# Swapping residues in an antibody Fv against a FeoA domain-containing protein

Target, a FeoA domain-containing protein from Desulfovibrionales: MGAYPLNHFPSGSKVTISSLNAGNGARSKLYAMGLTPGTSIEITSCGGGPCRMKVRNSELVLGQGLASKILAFSSE

Starting Fv: VH: EVQLQESGPSLVKPSQTLSLTCSVTGDSVTSGYWSWIRKFPGNKLEYMGYISYSGGAYYHPSLKSRISITRDTSKNQYYLQLNSVTTEDTATYYCARDDIPYWGQGTSVTVSS VL: DIVLTQSPATLSVTPGDSVSLSCRASQSVGTLLHWYQQKSHESPRLLIKYASTRVSGIPSRFSGSGSGTDFTLSINSVETEDFGMYFCQQVFTLPNTFGGGTKLEIK

Predicted complex (target, then binder):
Amino acid sequence: MGAYPLNHFPSGSKVTISSLNAGNGARSKLYAMGLTPGTSIEITSCGGGPCRMKVRNSELVLGQGLASKILAFSSE
Amino acid sequence: EVQLQESGPSLVKPSQTLSLTCSVTGDSVTSGYWSWIRKFPGNKLEYMGYISYSGGAYYHPSLKSRISITRDTSKNQYYLQLNSVTTEDTATYYCARDDIPYWGQGTSVTVSS
Amino acid sequence: DIVLTQSPATLSVTPGDSVSLSCRASQSVGTLLHWYQQKSHESPRLLIKYASTRVSGIPSRFSGSGSGTDFTLSINSVETEDFGMYFCQQVFTLPNTFGGGTKLEIK
């Protein structure tokens, strides 16, 4: 399986960030949240509304706009 | 076994809309990433886009103003529409399952007056 | 877009020869690279996924190696059915991109 935008994965997916398709501002926000290439994410929900996820035992919520800028591939 | 088969016209006039159907058997169009890929004369391959599990789509930036990828889950089919075609859209069009790559047979489309 | 450069463009060999086909990416794609074979008038057939994993049903004479930017498809003892085009594809980022291909032909 190749890399896809984070908001195009089913709920429950475990993924690894491959890259950020974002300008400097969005990239800085994502990096400040600890969302960098190689980071593992478990998506808990992302059905057209905000994407909820677990990262290093912390829960994060991203809007569709930022979630779509994160490319990830399935870890499982 | 997953199988994909493209269907549609082999000749389209410039400025018209190209419409292709991919018929899928052996798996559901709701269970993967389903793409359209085209091969130009000269063997250049271009990834056009996909439709995902949930029906969300991705389009190549150079095509996004005139491309649409949709599906009909009851028929287990997904579709390509490419508006305002020119002779540069002449290619063999493939439907494919991305995440466990299977490709259709391909259908040749010529855009000519 | 990530550019994939395949070399050589054409490789002329005799059946029984062993060959290596190169694919180089303009930036790292990790191991998210696939290799396809396409014979005349057929659709592409997936040979190797994720740089090195041979797909079920593909003969063991095919193998893949590499990571990052430099990838190789190896064919040990080419058989007559192996002649045709070979493409690499990166699936690391969107849009996915393909190499220009290597034509494997009989000498």

HC and LC mark the antibody's heavy and light chains, each numbered sequentially rather than by an antibody scheme. Residues without a chain label belong to the target. All structures and binding outcomes here were computed, and none was measured.

The site centred on the target's N-terminal stretch, M1 to P10, and extended to strand residues S18, S19 and F73. The heavy chain gathered around Y4, H8 and P10, while the light chain met M1 to A3, P5 and the strands. Each mutant was built on, and compared with, the best design so far, called the working design.

## HC Y33F/P101N

Following these swaps, the target was predicted to be bound better than by the starting Fv. In CDR-H1, HC Y33 had touched M1 and Y4 and hydrogen-bonded to the H8 backbone. Phenylalanine gave up that bond and lay against Y4, H8 and F9, a plausible home for a nonpolar ring. HC N101 in CDR-H3 only grazed M1, but HC D98 and LC H34 gained hydrogen bonds to the M1 backbone. Either swap could have been responsible, and both entered the working design.

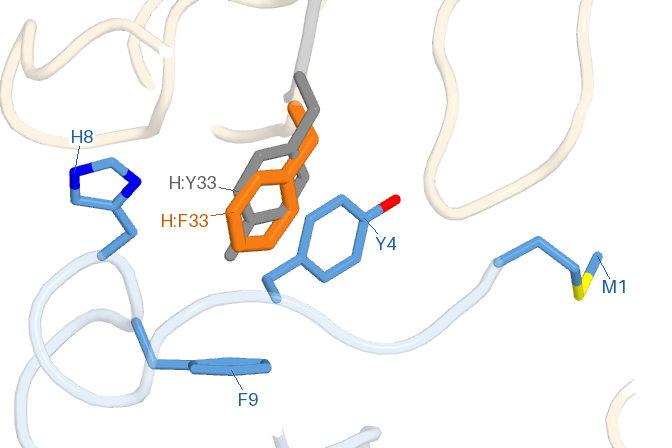
HC Y33F beside M1, Y4, H8 and F9, with the old side chain gray, the new one orange and target residues blue. Throughout, dashed lines are the polar contacts of just the one model drawn; the text goes by what most predictions agree on, which may be fewer bonds.

## HC Y53P/LC V91T/N96Y

This mutant was predicted to be on par with the working design and was not kept. Proline at HC 53, in CDR-H2, maintained the contact with P10. In CDR-L3, LC T91 added a hydrogen bond to the M1 backbone. LC Y96 reached G2, A3 and Y4 and bonded to the A3 backbone, where asparagine had made no lasting contact. However, HC D98 and LC H34 lost their bonds to M1, perhaps cancelling the gains.

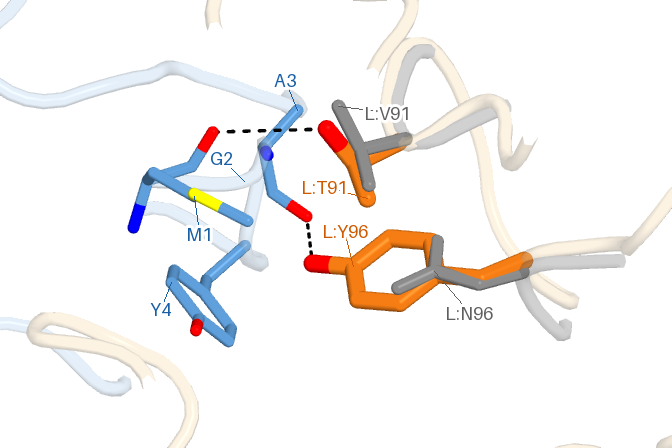
LC V91T and N96Y with M1, G2, A3 and Y4.

## HC F33Y/Y53D/LC L32M

These swaps amounted to a large downgrade in predicted binding. Tyrosine at HC 33 recovered the H8 backbone bond but lost F9. HC D53 still met P10, although a carboxylate is a poor partner for a nonpolar ring. LC M32, in CDR-L1, kept F73 and added G2. So few contacts vanished that they hardly explained the size of the drop.

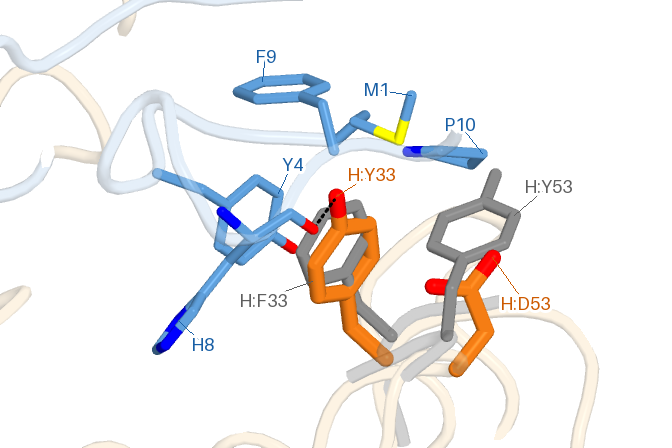
HC F33Y and Y53D with M1, Y4, H8, F9 and P10.

## HC F33I/I100F/LC L32E

The triple substitution sharply reduced predicted affinity. The mutant could not be placed reliably on the target, so its contacts were unknown. It had removed the ring facing Y4, H8 and F9, added bulk near M1 and put a charge where leucine had met F73. Any of these might have disrupted the fit.

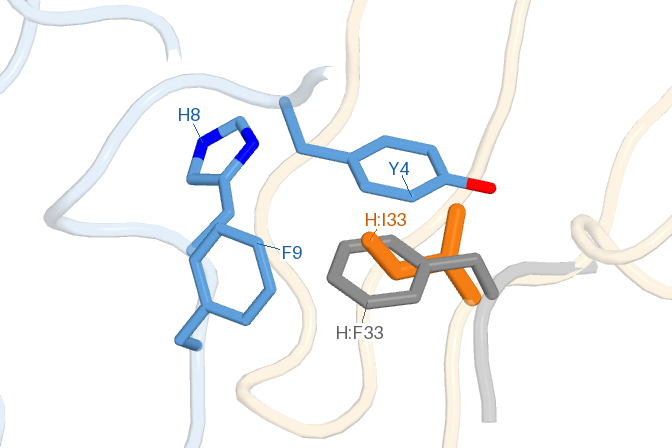
HC F33I laid onto the earlier design's pose, with Y4, H8 and F9.

## HC Y53W/D99Y/LC V91Q

After these swaps, the target was expected to be bound far more weakly. HC W53 kept P10, added F9 and bonded to the H8 and F9 backbone. HC Y99 leaned on M1, and LC Q91 preserved valine's contacts with G2 and A3. Yet HC D98 and LC H34 lost their M1 bonds. The larger side chains may have crowded the N-terminus, so extra contacts need not mean a better fit.

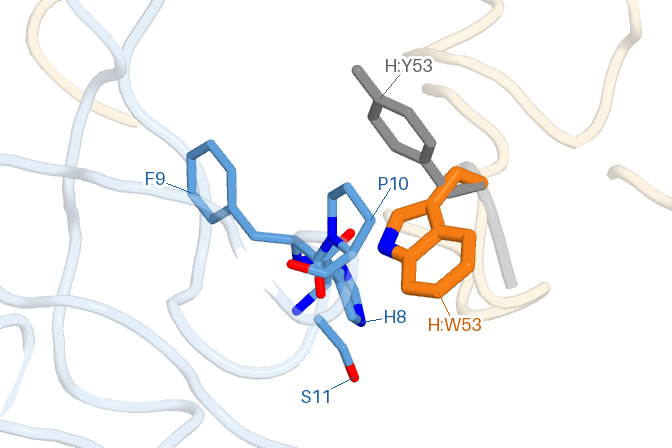
HC Y53W with H8, F9, P10 and S11.

## HC S52Y/D98G/LC L32Y

The modelled mutant was likely a looser binder than the working design. HC Y52 added a hydrogen bond to H8, and LC Y32 reached S18 as well as F73. Glycine at HC 98 kept the backbone bond to M1 but lost aspartate's bond to Y4. LC V91 also lost its backbone pairing with A3, suggesting that the grip on the N-terminal stretch had shifted.

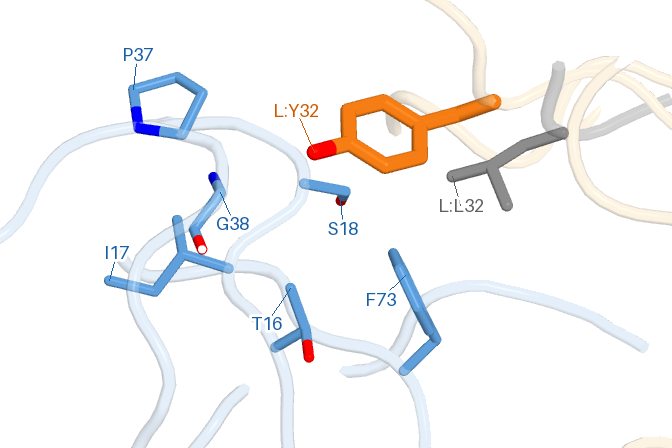
LC L32Y with T16, I17, S18, P37, G38 and F73.

## HC I100A/LC F92D

This pair was a major downgrade for computed binding. HC 100 only brushed M1, whether as isoleucine or alanine. The visible change was in CDR-L3, where LC F92 had covered S18 and S19 and aspartate retained only the backbone bond to S18. Losing that flat cover was the likelier cause, though it was not tested alone.

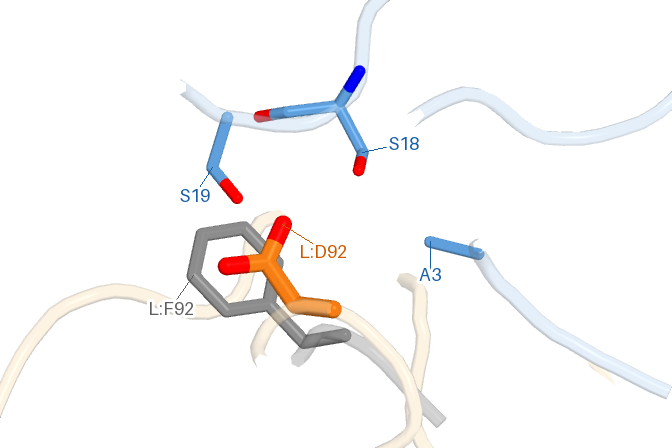
LC F92D with A3, S18 and S19.

## HC D99P/I100G/LC N96Y

These substitutions enhanced predicted affinity, and all three were carried forward. LC Y96 again lay along G2, A3 and Y4 and bonded to the A3 backbone. HC P99 and G100 had little or no target contact, but proline and glycine can reshape a loop. Consistent with that, HC D98 traded its M1 backbone bond for one to G2 and settled against M1, as did HC F33. LC H34 lost its M1 bond. Since LC Y96 had appeared earlier without a net gain, its neighbours probably mattered.

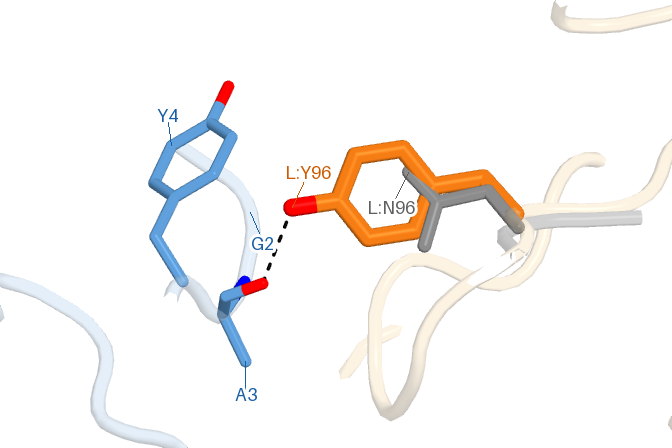
LC N96Y with G2, A3 and Y4.

## LC Y50E/F92V

Following this pair, the target was predicted to be bound worse than by the new working design. LC Y50, in CDR-L2, had rested on M1 and bonded to its backbone, whereas glutamate scarcely reached it. LC V92 kept the S18 backbone bond but no longer covered S18 and S19. Both swaps thus removed a ring from a surface it had covered.

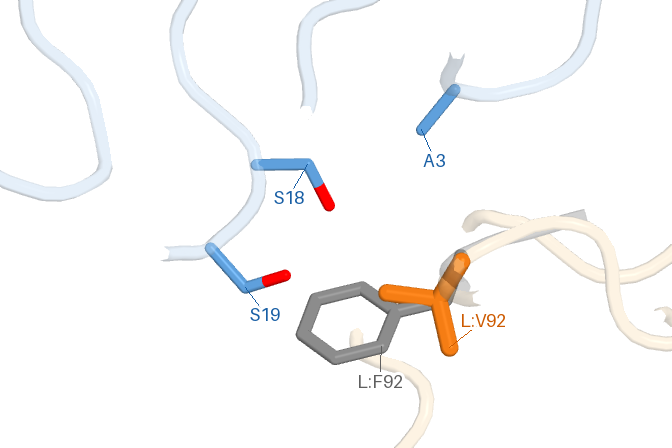
LC F92V with A3, S18 and S19.

## HC F33K/D98E

The prediction was for a much looser binder, and no dependable bound arrangement emerged. Lysine put a flexible, charged chain where a ring had met M1, Y4, H8 and F9. Glutamate kept the charge of HC D98, but its extra length may have spoiled the bonds to G2 and Y4.

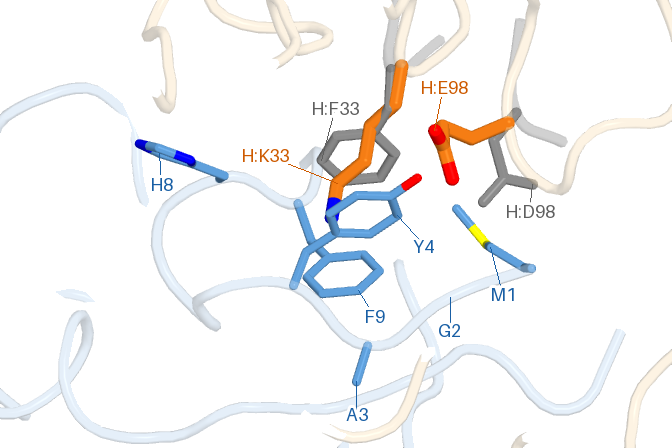
HC F33K and D98E laid onto the earlier design's pose, with M1, G2, A3, Y4, H8 and F9.

## LC L94K/Y96E

These CDR-L3 swaps were a steep downgrade in modelled binding. LC K94 left P5, touching L71 and bonding to the A3 backbone instead. LC E96 lost Y4 and the A3 bond and only skimmed G2 and A3. Charged side chains seemed poor replacements along this uncharged stretch.

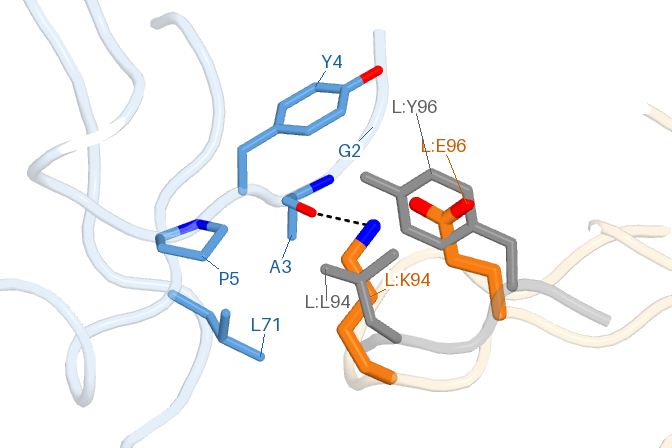
LC Y96E and L94K with G2, A3, Y4, P5 and L71.

## HC F33K/LC Y50L

The double substitution greatly reduced predicted affinity. HC K33 reached Y4 and H8 and bonded to the H8 backbone, but lost M1 and F9. LC L50 still touched M1 without tyrosine's hydrogen bond, and HC D98 lost its bond to G2. As with tyrosine at HC 33, a bond to H8 apparently did not make up for losing F9.

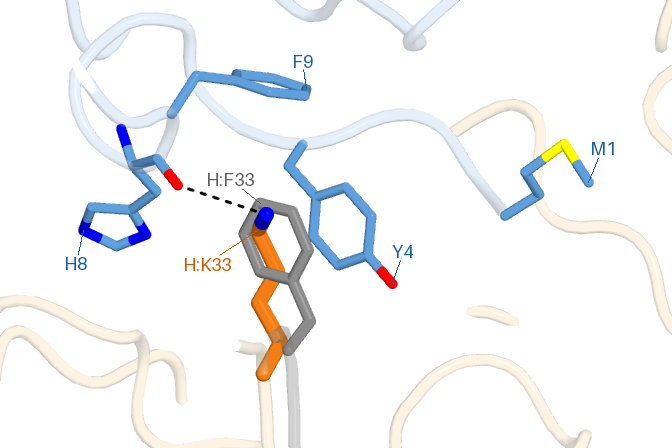
HC F33K with M1, Y4, H8 and F9.

## HC D98P/LC Y50P

With these prolines, the target was expected to be bound less well. HC P98 lost the bonds to G2 and Y4 and the contact with M1, while LC P50 fell out of contact altogether. M1 had therefore lost a partner from each chain, which probably loosened it.

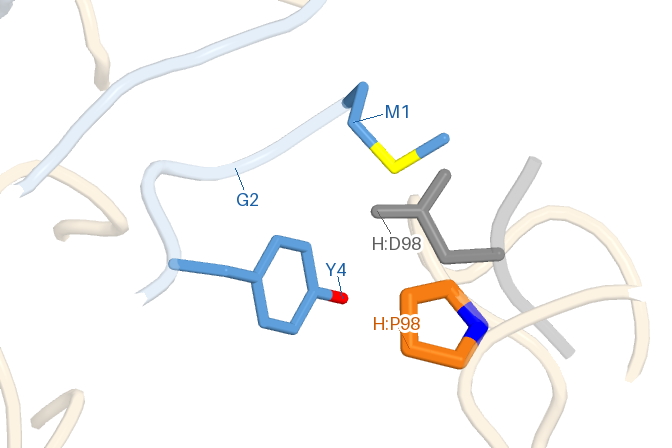
HC D98P with M1, G2 and Y4.

## HC Y53P/D98G/LC V91T

This mutant was computed to bind about as well as the working design, which stayed unchanged. HC P53 again met P10, while HC G98 gave up the bonds to G2 and Y4, and LC Y50 lost its bond to M1. In exchange, LC T91 and LC H34 bonded to the M1 backbone, and LC H34 and HC N101 closed against M1. This new hold may have offset the missing aspartate.

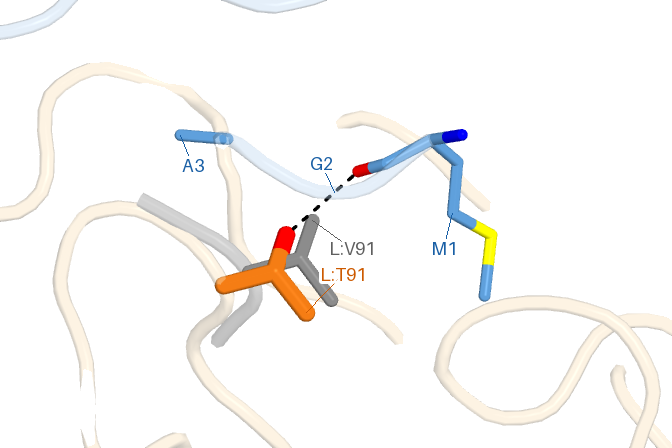
LC V91T with M1, G2 and A3.

## LC V91T/Y96F

This pair was an upgrade to predicted binding and joined the working design. Threonine, similar to valine in shape, kept the G2 contact and A3 backbone pairing while adding a bond to the M1 backbone. LC F96 lost the A3 bond but still covered G2, A3 and Y4, suggesting that the ring mattered more than the hydroxyl. HC D98 gained an M1 backbone bond, and LC H34 and framework residue LC L46 closed around M1. HC F33 lost its M1 contact and LC Y50 its M1 bond. The two swaps' contributions could not be separated.

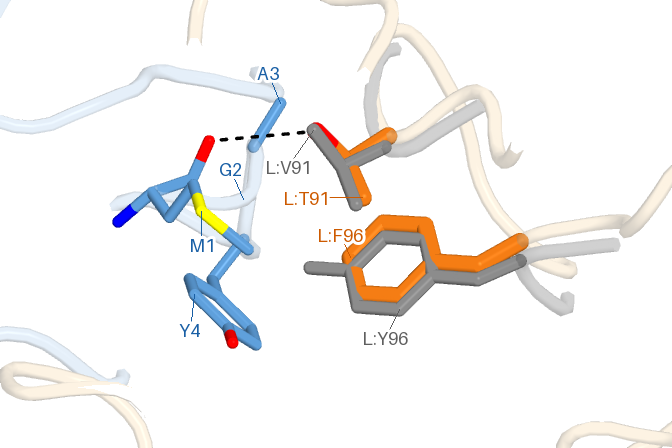
LC Y96F and V91T with M1, G2, A3 and Y4.

## HC F33V/Y50M

These substitutions cut predicted affinity severely. HC V33 reached only Y4, losing H8 and F9. HC M50, in CDR-H2, still touched Y4 and H8 but lacked tyrosine's hydrogen bond to H8. HC S52 picked up a bond to H8, which evidently did not compensate for removing both rings.

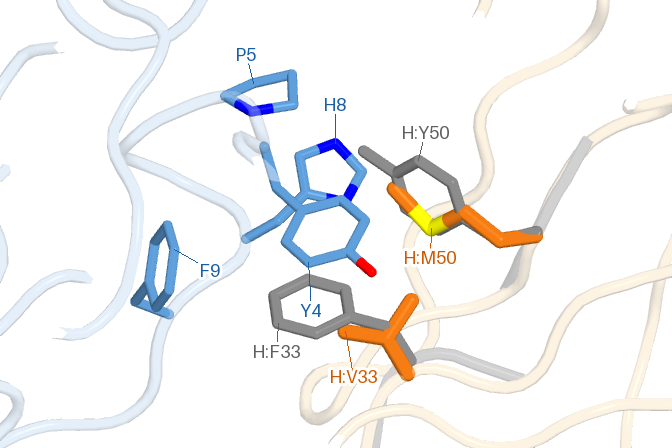
HC Y50M and F33V with Y4, P5, H8 and F9.

## LC L32R/Y50L/F92L

Following these swaps, the target was predicted to be bound more weakly. LC R32 kept F73 and bonded to the M1 backbone, but LC L50 left M1 and merely grazed E76. LC L92, like aspartate and valine before it, kept the S18 backbone bond without covering S18 and S19. LC L94 also lost P5.

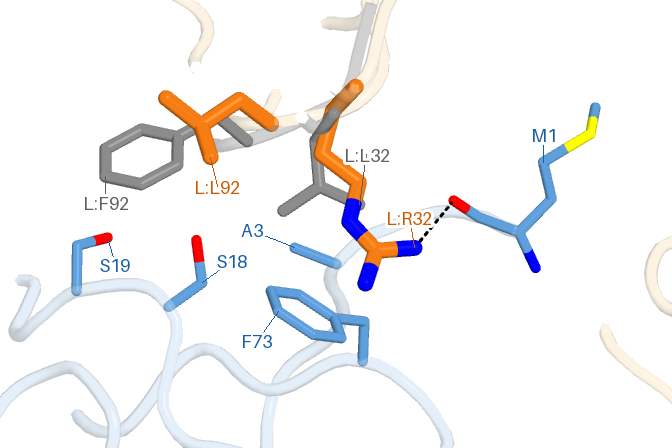
LC F92L and L32R with M1, A3, S18, S19 and F73.

## The final design

The best design carried HC Y33F/D99P/I100G/P101N and LC V91T/N96F. It was predicted to bind far better than the starting Fv, with a confidently modelled interface.

Final Fv: VH: EVQLQESGPSLVKPSQTLSLTCSVTGDSVTSGFWSWIRKFPGNKLEYMGYISYSGGAYYHPSLKSRISITRDTSKNQYYLQLNSVTTEDTATYYCARDPGNYWGQGTSVTVSS VL: DIVLTQSPATLSVTPGDSVSLSCRASQSVGTLLHWYQQKSHESPRLLIKYASTRVSGIPSRFSGSGSGTDFTLSINSVETEDFGMYFCQQTFTLPFTFGGGTKLEIK

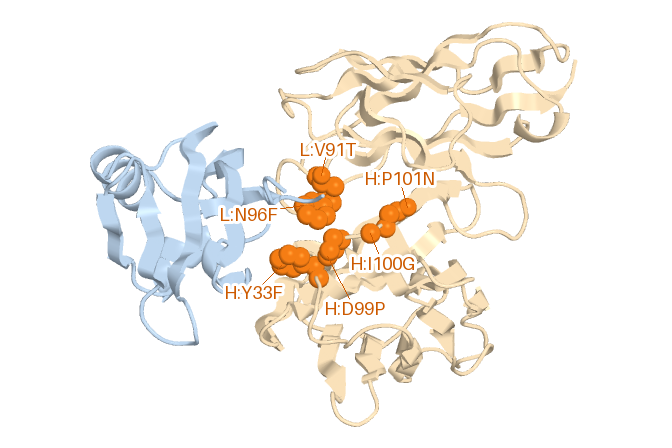
The final complex, with the target pale blue, the binder pale orange and side chains that differ from the start as orange spheres.

## What this target wants

The predictions favored holding the N-terminal backbone with short polar side chains. HC D98 bonded to M1, G2 and the Y4 side chain, while LC T91 bonded to M1 and paired with A3. LC H34, LC L46 and LC Y50 enclosed M1. The best design also had proline and glycine at HC 99 and 100, probably shaping the loop.

Around that hold, the predictions favored aromatic rings: phenylalanine at HC 33 against Y4, H8 and F9, at LC 96 along G2 to Y4, and at LC 92 over S18 and S19, with tyrosine at HC 50 bonding to H8. Leucines at LC 32 and 94 suited F73 and P5, and either tyrosine or proline could meet P10 from HC 53.

Mutants that put charges at these ring and leucine positions, or aliphatic side chains at HC 33 or LC 92, were all predicted to bind worse, and extra hydrogen bonds did not rescue them. Because every mutant combined swaps, these preferences remain inferences from recurring patterns.